The target is a bacterial HIT domain-containing protein.

Target sequence: MSDCLFCKFVAREIVPDVVAESEHSLAFRDINPQAPTHVLVVPKRHVENAGELAKASAEELADLVLLARAAARQDGLVDGYRLVFNTGAQAGQTVFHAHLHVLGGRTMEWPPG

Starting antibody Fv, numbered sequentially along each chain: VH: QVQLVQSGAEVKKPGASVKVSCKASGYTFTSYTINWMRQAPGQGLEWMGWIYPKIGDSTYADKFQGRVTFTLDTSISTAYMELSRLRSDDTAVYYCARTTSIGKKKDTEKWGQGTLVTVSS VL: DVVMTQSPLSLPVTLGQPASISCRSSQSLLIQNGYNLLHWYLQKPGQSPQLLIYLASYRAWGVPDRFSGSGSGTDFTLKISRVEAEDVGVYYCMQNFQTPYTFGQGTKLEIK

All complexes here are computed models, and the binding outcomes drawn from them are predictions, not measurements.

The first variant combines I to R at heavy-chain position 55, in CDR-H2, with N to G at light-chain position 96, in CDR-L3. I55 has no steady target contact, and N96 only grazes target K8, E13 and I14. Computed binding goes up, and this variant becomes the reference, the design on which further edits are made and judged. R55 hydrogen-bonds to the backbone of target V10 and A11 and rests against A11, despite the like charge of target R12 nearby, while G96 just brushes E13. The new hydrogen bonds are a plausible cause, but neither edit is tested alone.

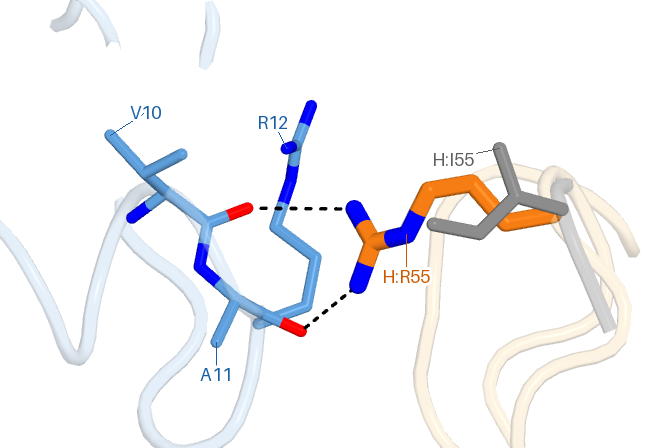
I to R at heavy-chain position 55, with the old side chain gray, the new one orange, and target V10, A11 and R12 blue. Throughout, dashed lines are the polar contacts of just the one model drawn; the text goes by what most predictions agree on, which may be fewer bonds.

In CDR-L1, the next edit is Y to W at light-chain position 35, where the tyrosine lies against target L5 and I31. The predicted effect is neutral, so the reference stands. Tryptophan keeps both contacts and reaches target F9, but heavy-chain I102 loses its own contact with F9, among other shifts. The larger ring may merely redistribute the packing.

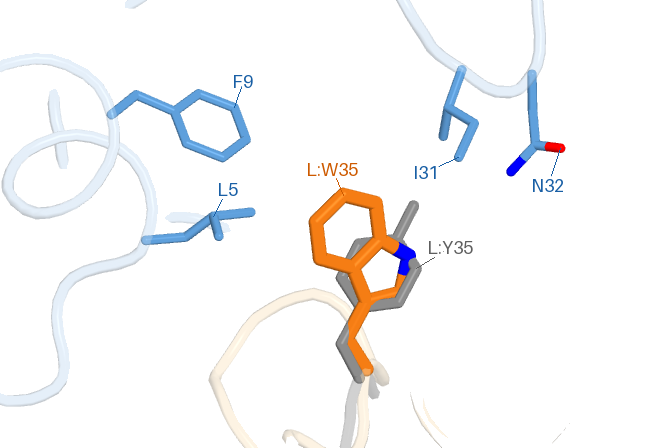
Y to W at light-chain position 35, with target L5, F9, I31 and N32.

Light-chain I31, in the same loop, touches target D3, L5 and K8. With I to L at position 31, computed binding is about level, and the edit is not kept. Leucine holds D3 and L5 but lets go of K8, suggesting that a similar aliphatic side chain can do much the same job.

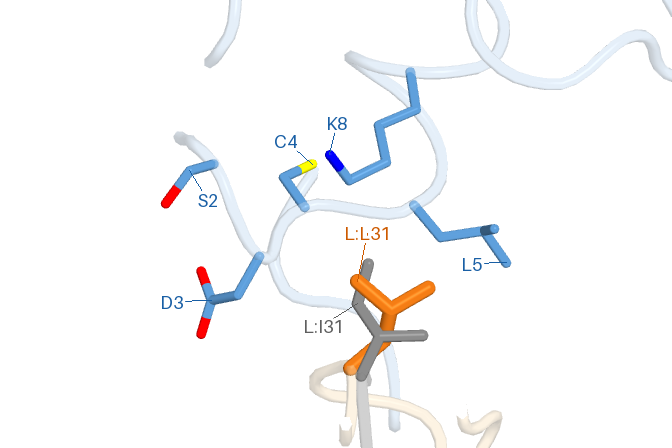
I to L at light-chain position 31, with target D3, C4, L5 and K8.

Another variant pairs T to Q at heavy-chain position 33, in CDR-H1, with F to R at light-chain position 97, in CDR-L3. T33 hydrogen-bonds to the backbone of target R12, and the backbone of F97 bonds to target K8. Computed binding goes down sharply, and both edits are dropped. Q33 retains the R12 bond, while R97 trades the K8 bond for a salt bridge with target D3. Packing is also lost between light-chain I31 and target K8, and between light-chain Y101 and target E13. These losses may outweigh the salt bridge, though either edit could be responsible.

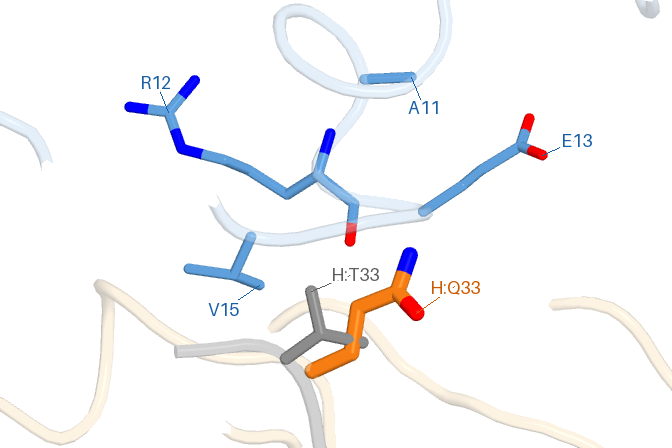
T to Q at heavy-chain position 33, with target A11, R12, E13 and V15.

The edit Y to W at heavy-chain position 52 enlarges a CDR-H2 ring that leans on target R12. Its predicted effect is negative, so tyrosine stays. W52 still meets R12, but heavy-chain R55 loses its hold on target V10 and A11. The bulkier ring probably displaces that arginine.

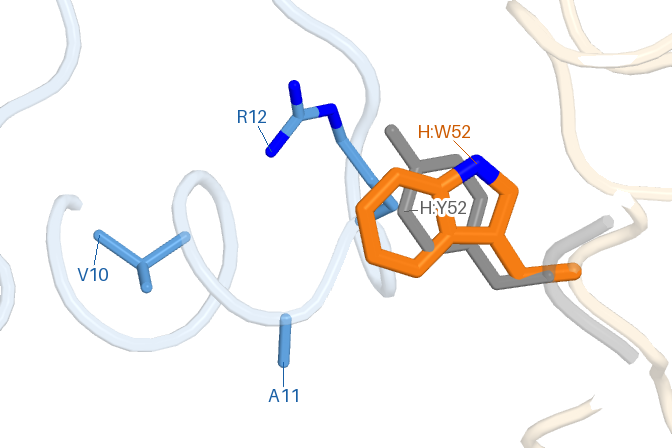
Y to W at heavy-chain position 52, with target V10, A11 and R12.

In CDR-H3, S to E at heavy-chain position 101 replaces a serine in faint contact with target V15, P16 and D17. Computed binding goes down, leaving the reference unchanged. Glutamate presses against all three but puts its negative charge near D17, which also loses contact with heavy-chain K104. Added bulk and charge repulsion likely cost more than the packing gains.

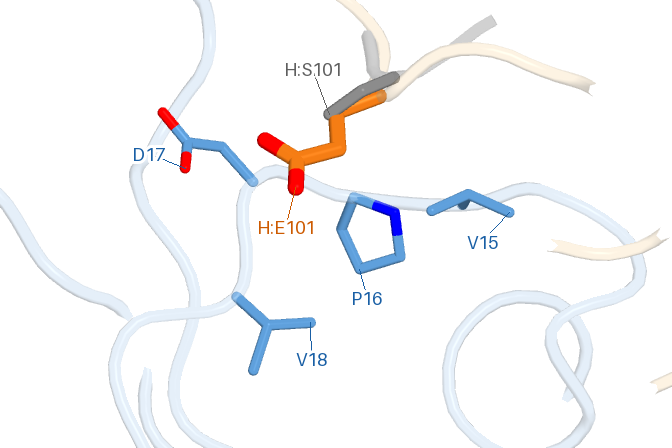
S to E at heavy-chain position 101, with target V15, P16, D17 and V18.

The threonine that bonds to the backbone of target R12 is next edited alone, T to I at heavy-chain position 33. The predicted effect is strongly negative, and T33 is retained. Isoleucine touches R12 but has no hydroxyl to make the bond. Several other contacts shift, and heavy-chain K54 ends up near the like charge of R12. The site seems to favor a small polar residue, a reading compatible with the earlier glutamine variant.

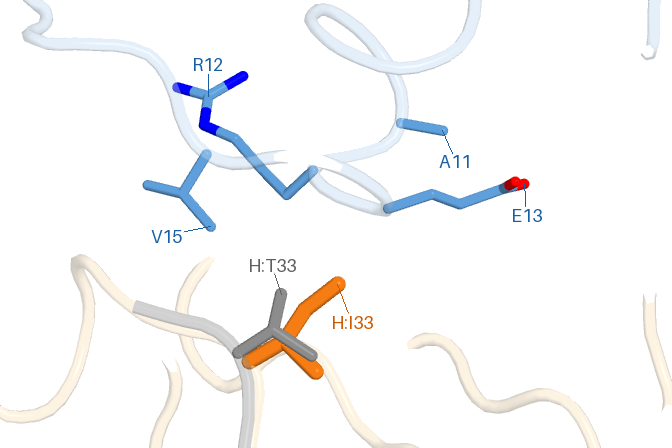
T to I at heavy-chain position 33, with target A11, R12, E13 and V15.

The edit T to K at heavy-chain position 108 alters a CDR-H3 residue with no steady target contact. Computed binding goes up, and K108 joins the reference. The lysine makes no steady contact either, although heavy-chain I102 now reaches target I31. An indirect effect on the loop is possible, but the contacts do not establish a cause.

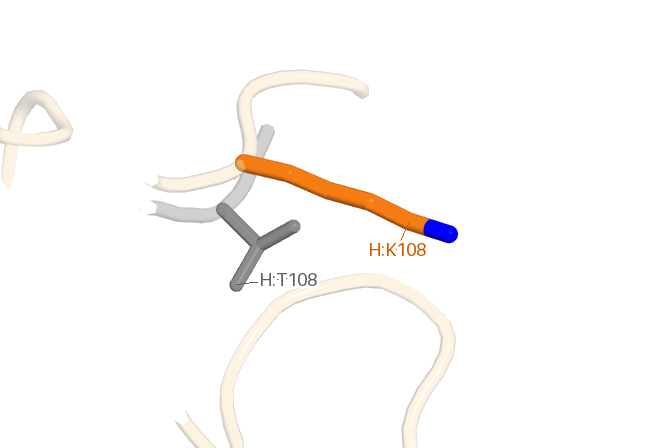
T to K at heavy-chain position 108, with no target residue close enough to draw.

Two light-chain edits come together next: Q to Y at position 32, in CDR-L1, and L to V at position 55, in CDR-L2. In the reference, Q32 hydrogen-bonds to the backbone of target F96, and L55 skims target I31. The predicted effect is large and negative, so neither is kept. The antibody cannot be placed reliably on the target, leaving the new contacts unknown. Tyrosine may fit poorly in the glutamine's place, but the two edits cannot be separated.

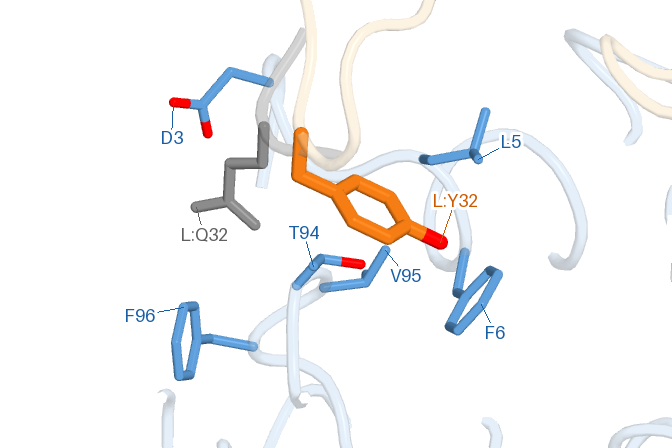
Q to Y at light-chain position 32, laid onto the reference pose, with target D3, L5, F6, T94, V95 and F96.

Heavy-chain S101 now hydrogen-bonds to the backbone of target P16 and sits against D17. With S to Y at position 101, computed binding goes down, and serine remains. Tyrosine gives up those contacts for packing on target V15, while heavy-chain I102 gains a backbone bond with D17. Together with the glutamate result, this suggests that a small side chain fits best beside this stretch of target backbone.

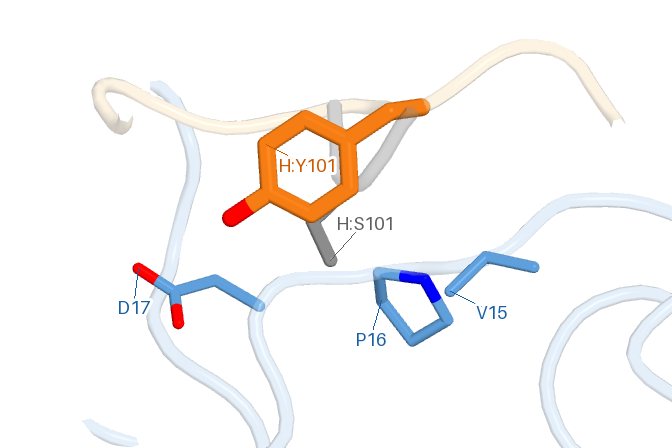
S to Y at heavy-chain position 101, with target V15, P16 and D17.

Further along CDR-H3, K to Q at heavy-chain position 104 changes a residue lying against target D17. The predicted effect is negative, and the reference keeps lysine. Glutamine still touches D17, so the likely difference is the loss of a positive charge near the acidic side chain.

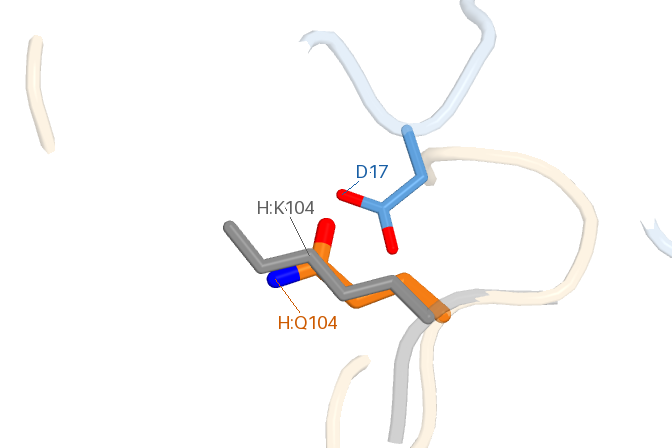
K to Q at heavy-chain position 104, with target D17.

In CDR-L1, G to E at light-chain position 34 adds a side chain where there is no steady target contact. The predicted effect is positive, and this variant becomes the reference. E34 hydrogen-bonds to target T94 and packs against T94 and V95. Light-chain N33 loses its V95 contact, while light-chain Q32 gains contact with target C4 and a bond to the backbone of target L5. The glutamate probably helps by giving the loop another anchor.

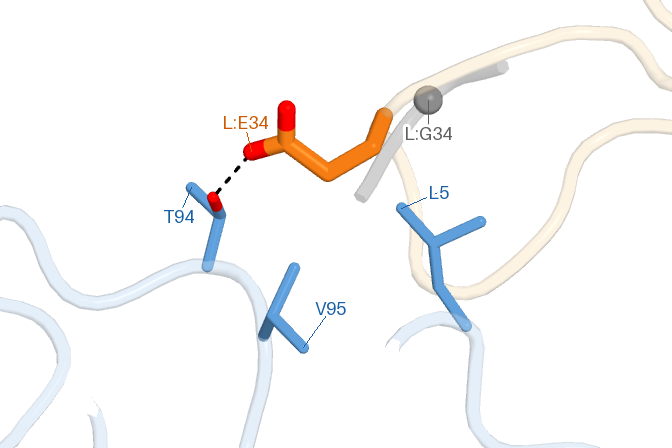
G to E at light-chain position 34, with target L5, T94 and V95.

The edit Q to L at light-chain position 32 replaces the glutamine that now touches target C4 and V95 and bonds to the L5 backbone. Computed binding goes down steeply, so Q32 stays. Leucine rests on L5 without the bond, and the antibody shifts on the target. Some new contacts form, but heavy-chain Y32 leaves target V15 and heavy-chain T33 loses its bond to target R12. The glutamine amide may help set the antibody's orientation, which would also fit the tyrosine variant.

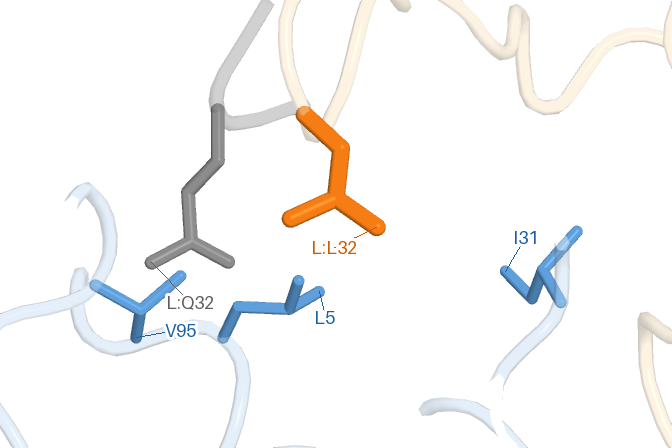
Q to L at light-chain position 32, with the reference laid onto the new pose beside target L5, I31 and V95.

Heavy-chain G103, in CDR-H3, only grazes target I31. The edit G to V at position 103 has a strongly negative predicted effect and is discarded. Valine contacts target D17 and I31, but heavy-chain S101 loses its bond to target P16, and light-chain E34 loses its packing against target T94. A branched side chain may crowd the loop or prevent a backbone shape that glycine allows.

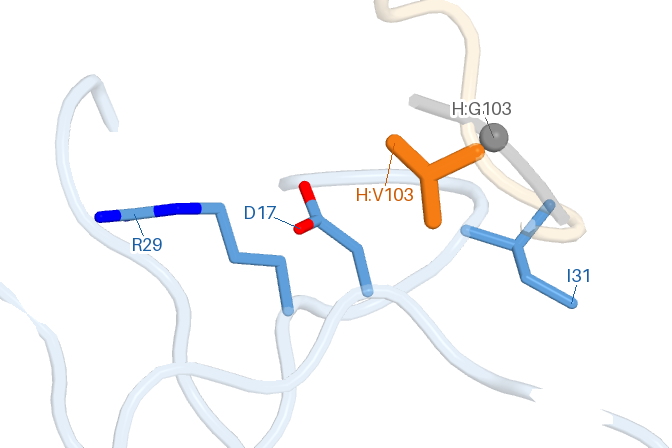
G to V at heavy-chain position 103, with target D17, R29 and I31.

The best design carries heavy-chain R55 and K108 with light-chain E34 and G96. Its computed binding is far above that of the start, and its interface is modeled with confidence.

Final sequence: VH: QVQLVQSGAEVKKPGASVKVSCKASGYTFTSYTINWMRQAPGQGLEWMGWIYPKRGDSTYADKFQGRVTFTLDTSISTAYMELSRLRSDDTAVYYCARTTSIGKKKDKEKWGQGTLVTVSS VL: DVVMTQSPLSLPVTLGQPASISCRSSQSLLIQNEYNLLHWYLQKPGQSPQLLIYLASYRAWGVPDRFSGSGSGTDFTLKISRVEAEDVGVYYCMQGFQTPYTFGQGTKLEIK

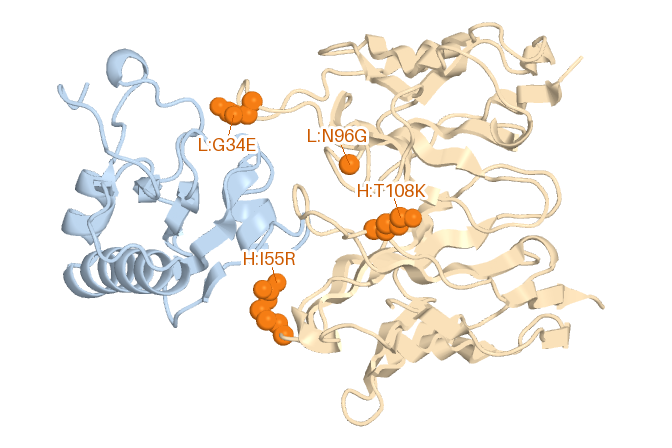
The final complex, with the target pale blue, the antibody pale orange and the side chains that differ from the start as orange spheres.

The predictions favor a binder that hydrogen-bonds to this target's exposed backbone. On the heavy chain, that means a long donor, R55, for target V10 and A11, and small hydroxyl residues, T33 and S101, for target R12 and for P16 and D17. On the light chain, the amide of Q32 serves target L5, with E34 reaching target T94 nearby. Hydrophobic packing comes from heavy-chain I102 on target F9, I14 and I31, and from an aliphatic residue at light-chain position 31 and an aromatic at 35, where similar residues give no predicted gain. Lysine is favored at heavy-chain position 104, beside target D17, and for less clear reasons at 108. The models disfavor extra bulk at heavy-chain positions 52, 101 and 103, negative charge near target D17, and hydrophobic replacements for heavy-chain T33 or light-chain Q32, even when such edits bring new packing.